The target is a YCII-related domain-containing protein from Corynebacterium.

Target sequence (its residues are named without a prefix): MKHYVRIHYQVPELGGELLNIAELEEINSERCTMVRMIELDPEETITGVFVDGRVIGQANEPMPAVPHPDSYDAIEGITAVKLTRMEFEGLWGEAKVKFPEIG

Starting antibody Fv (heavy chain HC and light chain LC, each numbered sequentially): VH: EVQLVQSGAEVKKPGESLKISCKGSGYTGRNFLIGWVRQMPGKGLEWMGLINIDSGKTEYSPSFQGQVTISADKSITTAYLQWSSLKASDTAMYYCARIKPFFFPRVDSWGQGTLVTVSS VL: DIVMTQTPLSSPVTLGQPASISCRSSQSVVAIPSYTLLSWLQQRPGQPPRLLIYEVSDRFSGVPDRFSGSGAGTDFTLKISRVEAEDVGVYYCMQEFKLPLTFGGGTKVEIK

The two are predicted to dock like this:
């Protein structure tokens, strides 16, 4: 089962802010693999992606396994909004124009 | 793939200053977090503190607060560990480590280490 | 600070035999019910540490499946199912729940 989410992550003690659009595939009820990811800057401009185990442009590389979206409400500093597959694919299309390396 | 490359080994005398570096390469994302870890000869690992290279924000372990300075140069993706006056007890291996910011902090990559020897 | 207590101090093992390393935290390192911030590191002789296991049982990229982690609450275990020569080194548990990050005292795995 796949999930599509927009994740806004803020960790004040680490001084960090990330904005990601993620395609997640379930491993189990607690874990997912991040299959594709789009990283946005604060102006919501696409800066880079993660795909096929590699980063193109400017993006953070995720851990091999990440939390399941059902847990995100419990994680301090995370705001997540569910997306449809079509919403994700639209943004992915924009990323492919900006980064032809995606193919 | 992120690689952390540290400056070379240092041999110093007590009272001298020192600044060692940790340069990230292959990192292209935002919020590049670097921690510093001390390993005294024959001993285990000790967390010293961290810096977010992009924001410049630091957090120090209480044992190291006021003992060292952690800083960064964002333009070359480099973190620094600095002493104003070295002591013989600062003799150790110093590692930098990348902390991945997603969801929860994760130490996932380590530099090769910088050996600092402080002796008369 | 969260104290990490690691046993044994040294684990001499015959090649091909299992090794088991225990770690106890002085307080819970559970961030959310499904996520416990406990990692295991390997430091081979003369090398920097490297990540083996994160979140108790999740193997990092490139880590062989002979390494496994388990545990709950404050008690955790790293197991090597069949020790190989390249597994010689010092193993550390590390909590990532609260700053400062803290490490166990280390367990030296060596071939006897």
């Amino acid at each position: 089962m796949k999930h599509y989410v927009r994740i806004h992550y803020q960790v004040p003690e680490l001084g960090g802010e990330l904005l990601n659009i993620a395609e997640l595939e379930e491993i189990n009820s607690e874990r997912c693999t991040m299959v594709r990811m789009i990283e946005l800057d604060p102006e919501e401009t696409i800066t880079g992606v993660f795909v096929d185990g590699r980063v193109i442009g400017q993006a953070n590389e995720p851990m091999p396994a990440v939390p399941h979206p059902d847990s995100y409400d419990a994680i301090e500093g995370i705001t997540a909004v569910k997306l449809t597959r079509m919403e994700f694919e639209g943004l992915w299309g924009e990323a492919k124009v900006k980064f032809p390396e995606i193919g | 793939e992120v690689q952390l490359v540290q400056s070379g080994a240092e041999v110093k005398k007590p009272g001298e200053s020192l600044k060692i570096s940790c340069k990230g390469s292959g990192y292209t994302g935002r919020n590049f977090l670097i921690g510093w870890v001390r390993q005294m000869p024959g001993k285990g690992l000790e967390w010293m503190g961290l810096i977010n290279i992009d924001s410049g924000k630091t957090e120090y372990s209480p044992s190291f607060q006021g003992q060292v300075t952690i800083s960064a140069d964002k333009s070359i993706t480099t973190a620094y560990l600095q002493w104003s006056s070295l002591k013989a007890s600062d003799t150790a291996m110093y590692y930098c480590a990348r902390i991945k910011p997603f969801f929860f902090p994760r130490v996932d990559s380590w530099g090769q280490g910088t050996l600092v020897t402080v002796s008369s | 600070d969260i104290v990490m207590t690691q046993t044994p101090l040294s684990s001499p093992v015959t090649l091909g035999q299992p090794a088991s390393i225990s770690c106890r935290s002085s307080q819970s390192v559970v961030a959310i019910p499904s996520y416990t911030l406990l990692s295991w590191l390997q430091q081979r002789p003369g090398q920097p540490p490297r990540l083996l296991i994160y979140e108790v049982s999740d193997r990092f990229s490139g880590v062989p499946d002979r390494f496994s982690g388990s545990g709950a609450g404050t008690d955790f275990t790293l197991k090597i199912s069949r020790v190989e020569a390249e597994d010689v080194g010092v193993y550390y548990c590390m909590q990532e729940f609260k700053l400062p990050l803290t490490f166990g005292g280390g367990t030296k795995v060596e071939i006897k």

All structures and outcomes here come from computational prediction, and none has been measured in an experiment.

Q: LC Tyr35 rests against the target's Arg31 and Pro67. Does predicted binding rise after LC Tyr35→Phe?

A: Yes, it rises, and this candidate becomes the running best. The new ring keeps both contacts and adds Val66, while HC Phe104 and LC Ile32 also reach Pro67. Removing the hydroxyl may suit this largely nonpolar patch.

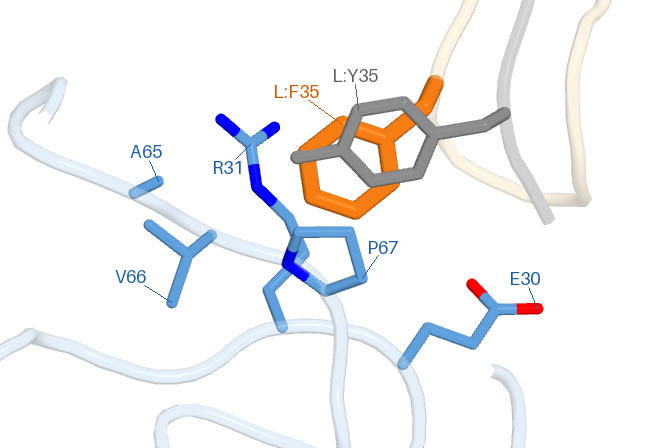
LC Tyr35→Phe beside Arg31, Val66 and Pro67, with the old side chain in gray, the new one in orange and target residues in blue. The close-ups each come from a single predicted structure, whose polar contacts are dashed; some don't hold up in repeat predictions, and the text doesn't count them.

Q: HC Arg106 lies against the target's Met63. Does HC Arg106→Phe make the antibody a better predicted binder?

A: No, predicted binding stays about the same, and the running best stands. Phenylalanine touches Pro64 as well as Met63, but the wider contact brings no clear benefit.

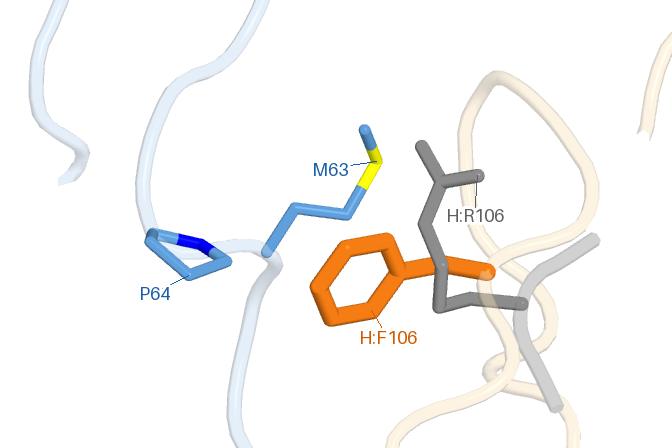
HC Arg106→Phe with target Met63 and Pro64.

Q: HC Asn52 hydrogen-bonds to the backbone of target Leu14, HC Glu59 touches Leu14, and LC Ser34 touches Glu30 and Arg31. Is the predicted effect of HC Asn52→Tyr + HC Glu59→Arg + LC Ser34→Tyr on affinity positive, negative or null?

A: Negative, so the set is dropped. HC Tyr52 lies along Leu14, Gly15 and Gly16, HC Arg59 forms a salt bridge with Glu13, and LC Tyr34 stays by Glu30 and Arg31. Lost hydrogen bonds to Leu14 and, from HC Arg30, to Asn60 may outweigh the gains, though no single substitution can be blamed.

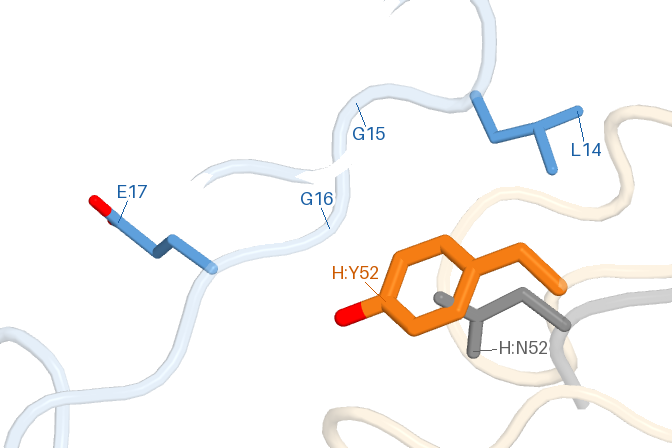
HC Asn52→Tyr with target Leu14, Gly15, Gly16 and Glu17.

Q: HC Phe102 contacts Tyr9, Leu18, Met37 and Asn60 through Pro62. LC Ser34 meets Glu30 and Arg31, and LC Phe35 meets Arg31, Val66 and Pro67. Should HC Phe102→Ile + LC Ser34→Gly + LC Phe35→Tyr be avoided?

A: Not necessarily; the set is predicted to be neutral and is not carried forward. Isoleucine keeps only Tyr9, Asn60 and Pro62, glycine hardly reaches the target, and tyrosine retains its predecessor's partners, including Val66. New contacts from HC Lys100 and a hydrogen bond from LC Tyr54 to Ala65 may offset the losses.

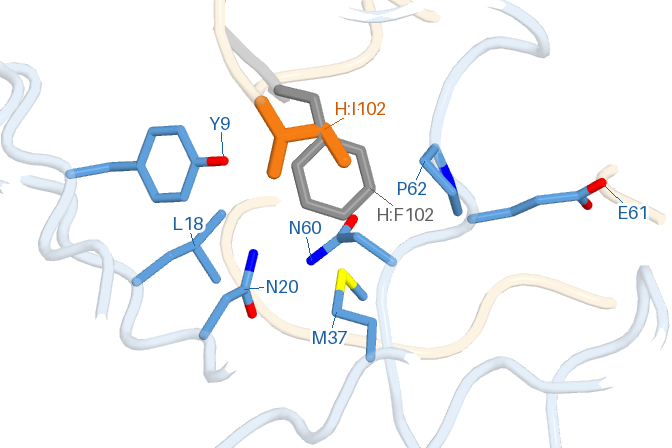
HC Phe102→Ile with target Tyr9, Leu18, Met37, Asn60 and Pro62.

Q: HC Phe104 sits against the target's Pro67 and Ile75. Does modelled binding rise after HC Phe104→Leu?

A: No, it falls, so phenylalanine stays. Leucine holds Ile75 but loses Pro67. With no other substitution to compensate, the smaller side chain may cover this nonpolar surface less well.

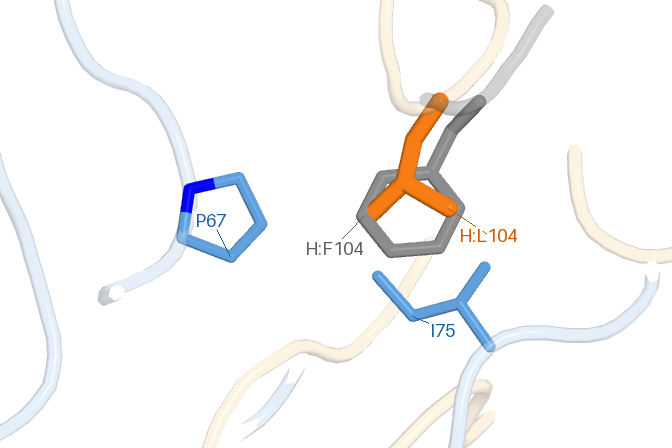
HC Phe104→Leu with target Pro67 and Ile75.

Q: HC Thr58 grazes Leu14, HC Glu59 rests on it, and HC Phe104 spans Pro67 and Ile75. Does HC Thr58→Asp + HC Glu59→Asp + HC Phe104→Trp improve predicted binding?

A: No, it stays about level, and the running best is unchanged. Tryptophan preserves both contacts, suggesting that a larger ring fits here. HC Asp58 has no lasting contact, and HC Asp59 only brushes Glu13.

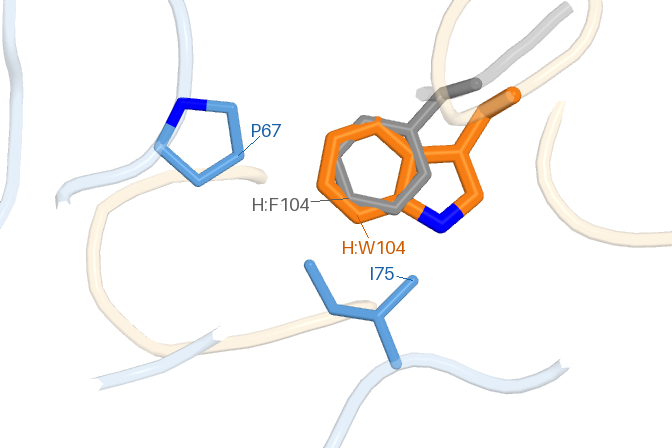
HC Phe104→Trp with target Pro67 and Ile75.

Q: HC Pro101, in CDR-H3, touches the target's Asn60. Is the computed effect of HC Pro101→Phe on affinity positive, negative or null?

A: Positive, making this candidate the running best. The ring reaches Val11 and Leu14, probably burying hydrophobic surface that proline could not cover. Nearby, HC Asn52 and HC Ser55 gain hydrogen bonds to the Gly15 backbone, and HC Phe102 trades Leu18 for Val66.

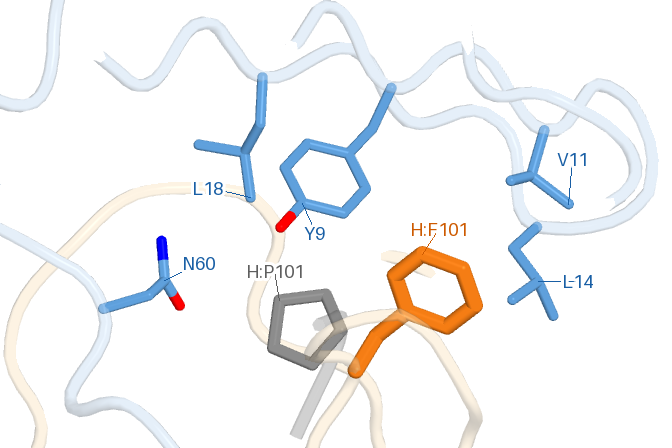
HC Pro101→Phe with target Tyr9, Val11, Leu14, Leu18 and Asn60.

Q: LC Glu55 forms a salt bridge with the target's Arg31. Should LC Glu55→Asp be avoided?

A: Not necessarily; the prediction is neutral, and the running best stands. The shorter aspartate scarcely reaches Arg31, which suggests that this particular salt bridge contributes little.

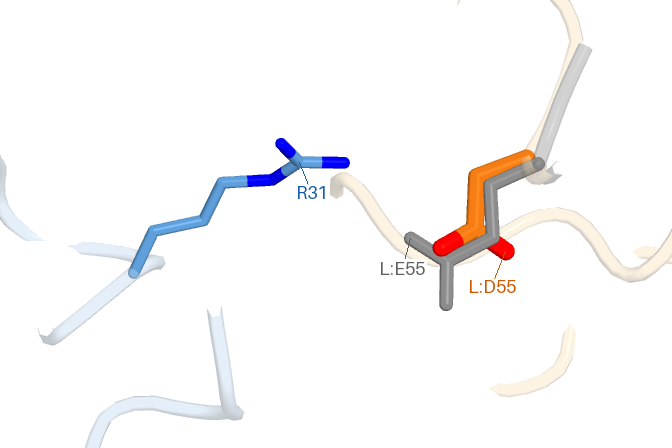
LC Glu55→Asp with target Arg31.

Q: HC Arg30 touches Leu18 and Pro42, and its backbone hydrogen-bonds to Asn60. HC Asn31 touches Gly16 and bonds to the Glu17 backbone. HC Phe103 nestles among Ile7, Tyr9, Val66, Pro67, Tyr72 and Ile78. Does predicted binding rise after HC Arg30→Gly + HC Asn31→Glu + HC Phe103→Leu?

A: No, it falls, and the set is dropped. The antibody shifts on the target, HC Gly30 makes a backbone hydrogen bond with Gly57, and HC Glu31 lands near the like-charged Glu39. HC Leu103 picks up Ile75 but loses Val66 and Ile78. Charge repulsion and a less well filled pocket are both plausible causes.

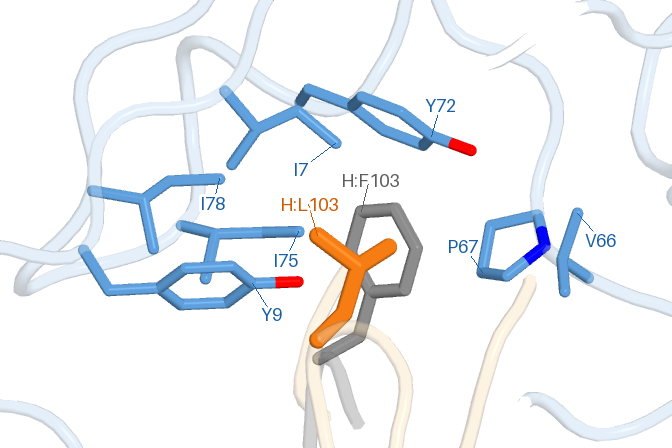
HC Phe103→Leu with target Ile7, Tyr9, Val66, Pro67, Tyr72 and Ile78.

Q: HC Lys57 touches Gly15, HC Pro105 has no stable target contact, and LC Glu55 pairs with Arg31. Does HC Lys57→His + HC Pro105→Leu + LC Glu55→Trp make the antibody a better predicted binder?

A: Yes, predicted binding goes up, and all three substitutions enter the running best. Histidine lies along Glu13, Leu14 and Gly15 and hydrogen-bonds to the Glu13 backbone. Leucine reaches Leu14, while tryptophan replaces the salt bridge with packing against Arg31, Met63 and Ala65. Broader surface coverage is the likely reason, but the credit cannot be divided.

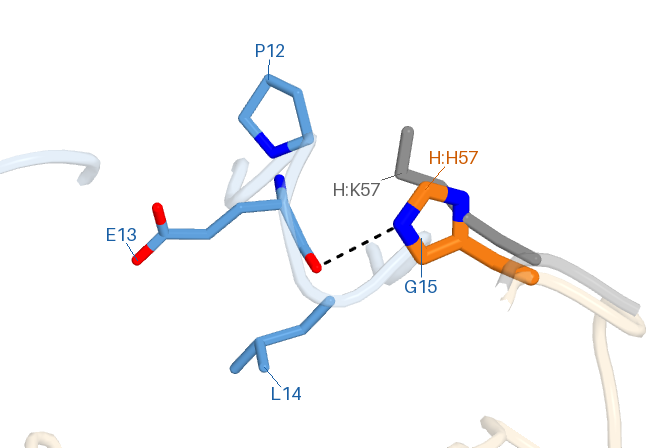
HC Lys57→His with target Pro12, Glu13, Leu14 and Gly15.

Q: HC His57 now contacts Glu13 through Gly15 and bonds to the Glu13 backbone. Is the expected effect of HC His57→Leu on affinity positive, negative or null?

A: Null, so histidine stays. Leucine touches only Leu14, while HC Leu50 and HC Ser55 add contacts to the same target segment. The histidine's hydrogen bond appears replaceable.

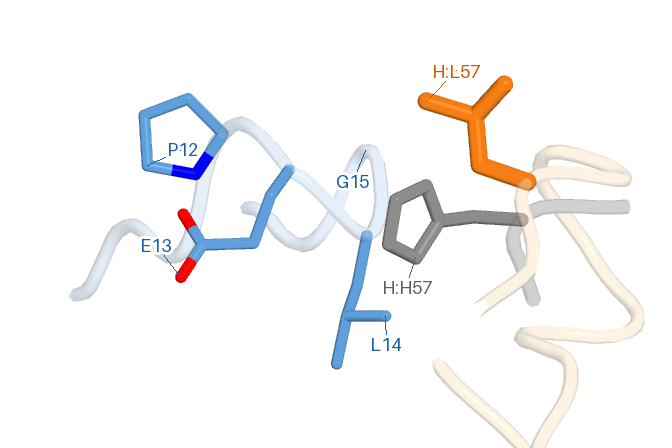
HC His57→Leu with target Pro12, Glu13, Leu14 and Gly15.

Q: HC Arg30 leans on the target's Pro42 and bonds through its own backbone to Asn60. Should HC Arg30→Tyr be avoided?

A: Not necessarily; it is computed to be neutral, and the running best keeps arginine. Tyrosine loses Pro42 but retains the backbone bond, so the side chain probably matters little here.

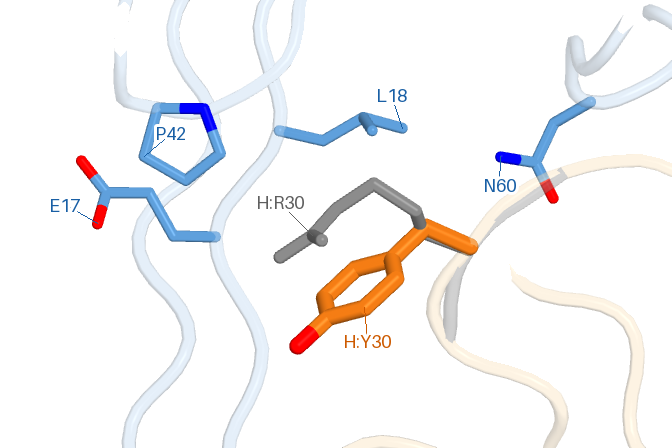
HC Arg30→Tyr with target Glu17, Leu18, Pro42 and Asn60.

Q: The HC Gly29 backbone bonds to Gln58, HC Phe104 covers Pro67 and Ile75, and LC Pro33 skims Glu30. Does predicted binding rise after HC Gly29→Ser + HC Phe104→Ile + LC Pro33→Arg?

A: No, it stays flat, and nothing is carried forward. Serine hydrogen-bonds to Asn60 and arginine meets Glu30 and Ser71, while isoleucine loses both of the ring's contacts and only grazes Met63. The gains, including a salt bridge from HC Lys100 to Glu61, may mask a cost of removing the ring.

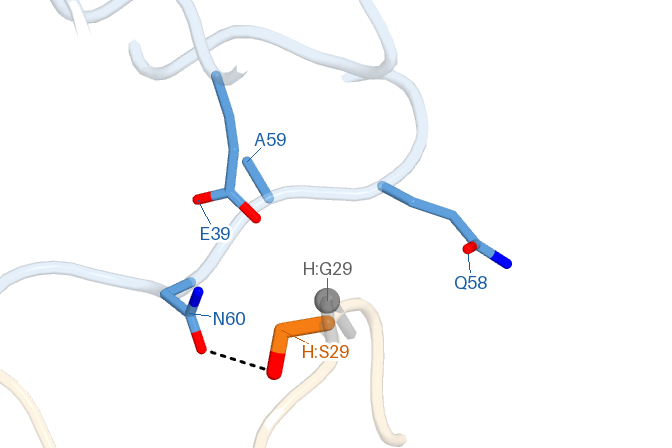
HC Gly29→Ser with target Glu39, Gln58, Ala59 and Asn60.

Q: HC Arg30 contacts Pro42 and Asn60, HC Phe101 covers Tyr9, Val11 and Leu14, and LC Asp58 forms a salt bridge with Arg31. Is the predicted effect of HC Arg30→Lys + HC Phe101→Ile + LC Asp58→Asn on affinity positive, negative or null?

A: Negative, so the running best stands. Lysine keeps only the backbone bond to Asn60, isoleucine loses Leu14, and uncharged asparagine gives up the salt bridge. HC Phe103 also loses its packing against Ile7 and Tyr9. Thinner hydrophobic contact and the missing charge pair could both contribute.

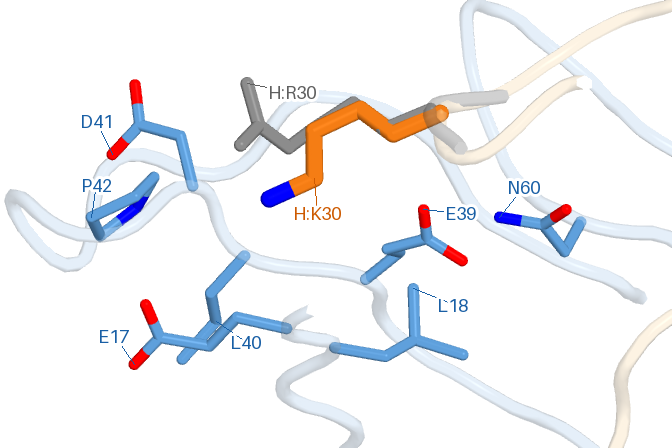
HC Arg30→Lys with target Glu17, Leu18, Glu39, Pro42 and Asn60.

Q: HC Thr28 touches Val55 and bonds to the Ala59 backbone, HC Leu33 rests on Leu14, and HC Arg106 rests on Met63. Is the modelled effect of HC Thr28→Ile + HC Leu33→Asp + HC Arg106→Tyr on affinity positive, negative or null?

A: Negative, and the set is left behind. Tyrosine keeps Met63, but isoleucine makes no lasting contact, and neighboring CDR-H1 residues lose hydrogen bonds to Gln58, Asn60 and Glu17. Aspartate still meets Leu14, putting a charge against a hydrophobic side chain. Either that mismatch or the loosened loop could explain the drop.

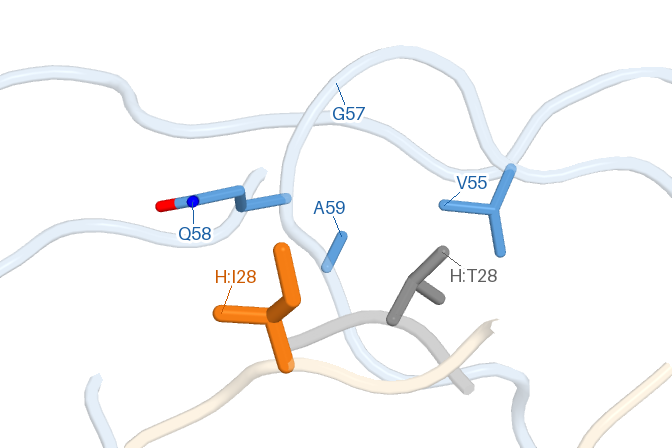
HC Thr28→Ile with target Val55, Gly57, Gln58 and Ala59.

Q: HC Arg30 contacts Pro42 and Asn60, HC Ser55 bonds to the Gly15 backbone, and LC Phe35 covers Arg31, Val66 and Pro67. Should HC Arg30→Glu + HC Ser55→Thr + LC Phe35→Ser be avoided?

A: Yes, predicted binding drops, and the running best is unchanged. Both HC positions keep their hydrogen bonds, but LC Ser35 hardly reaches Arg31 or Pro67, and HC Phe104 loses Pro67 too. Removal of the LC ring is a plausible cause, although this candidate does not isolate it.

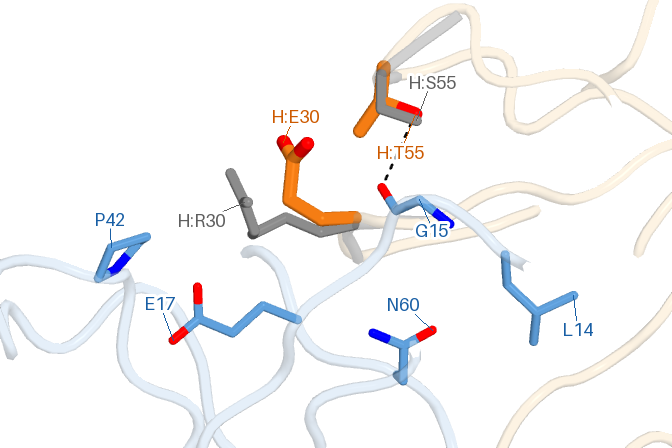
HC Arg30→Glu + HC Ser55→Thr with target Leu14, Gly15, Pro42 and Asn60.

Q: HC Asn31 bonds to the Glu17 backbone, HC Leu50 brushes Leu14, and LC Asp58 pairs with Arg31. Does computed binding rise after HC Asn31→Gln + HC Leu50→Asp + LC Asp58→Ser?

A: No, it falls, so the set is not kept. Glutamine preserves the hydrogen bond and adds packing against Glu17 and Leu18, but neither HC Asp50 nor LC Ser58 holds a target contact. The lost salt bridge, a new charge near Leu14, or lost CDR-H1 bonds to Gln58 and Asn60 may be responsible.

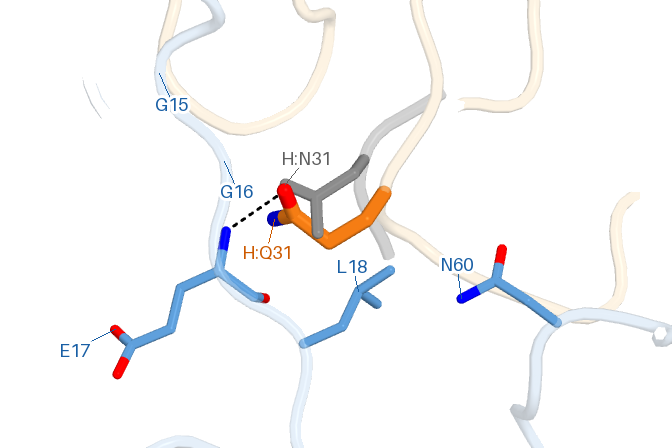
HC Asn31→Gln with target Gly16, Glu17, Leu18 and Asn60.

The best design overall carries HC Lys57→His + HC Pro101→Phe + HC Pro105→Leu + LC Tyr35→Phe + LC Glu55→Trp. It is predicted to bind far better than the starting antibody, and its interface is modelled with confidence.

Final sequence: VH: EVQLVQSGAEVKKPGESLKISCKGSGYTGRNFLIGWVRQMPGKGLEWMGLINIDSGHTEYSPSFQGQVTISADKSITTAYLQWSSLKASDTAMYYCARIKFFFFLRVDSWGQGTLVTVSS VL: DIVMTQTPLSSPVTLGQPASISCRSSQSVVAIPSFTLLSWLQQRPGQPPRLLIYWVSDRFSGVPDRFSGSGAGTDFTLKISRVEAEDVGVYYCMQEFKLPLTFGGGTKVEIK

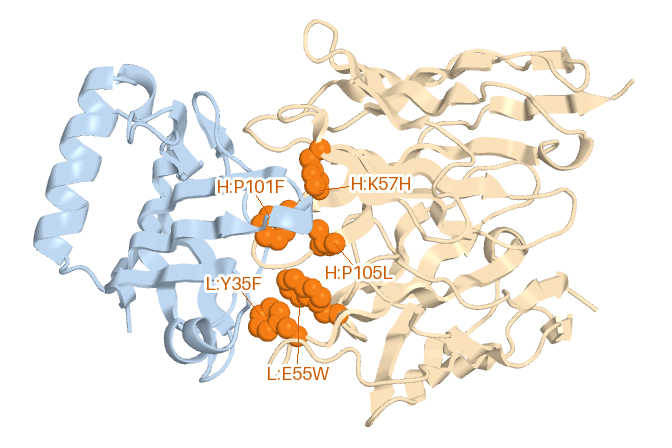
The whole final complex, with the target in pale blue, the antibody in pale orange and side chains that differ from the start as orange spheres.

Against this target, the predictions favor an aromatic CDR-H3 spread over nonpolar surface. HC Phe101 covers Tyr9, Val11 and Leu14, HC Phe103 sits among Ile7, Tyr9, Val66, Pro67, Tyr72 and Ile78, and HC Phe104 spans Pro67 and Ile75. LC Phe35 extends that cover to Arg31. Single substitutions support phenylalanine at HC 101, HC 104 and LC 35, while the case for HC 103 rests on its contacts and a combined change.

Around this core, the predictions favor hydrophobic side chains facing Leu14, as at HC 33 and HC 105, and polar ones that bond to the target's backbone, as at HC 28, HC 31, HC 52 and HC 55. Target Arg31 appears well served by a large ring at LC 55 and an acid at LC 58. HC 30, HC 57 and HC 106 each tolerate a quite different side chain.

The predictions generally disfavor shrinking the core rings, placing acids at HC 33 or HC 50 by Leu14 or at HC 31 near Glu39, and removing the charge at LC 58. Most of these cautions come from combined substitutions, so they are less certain for any one position.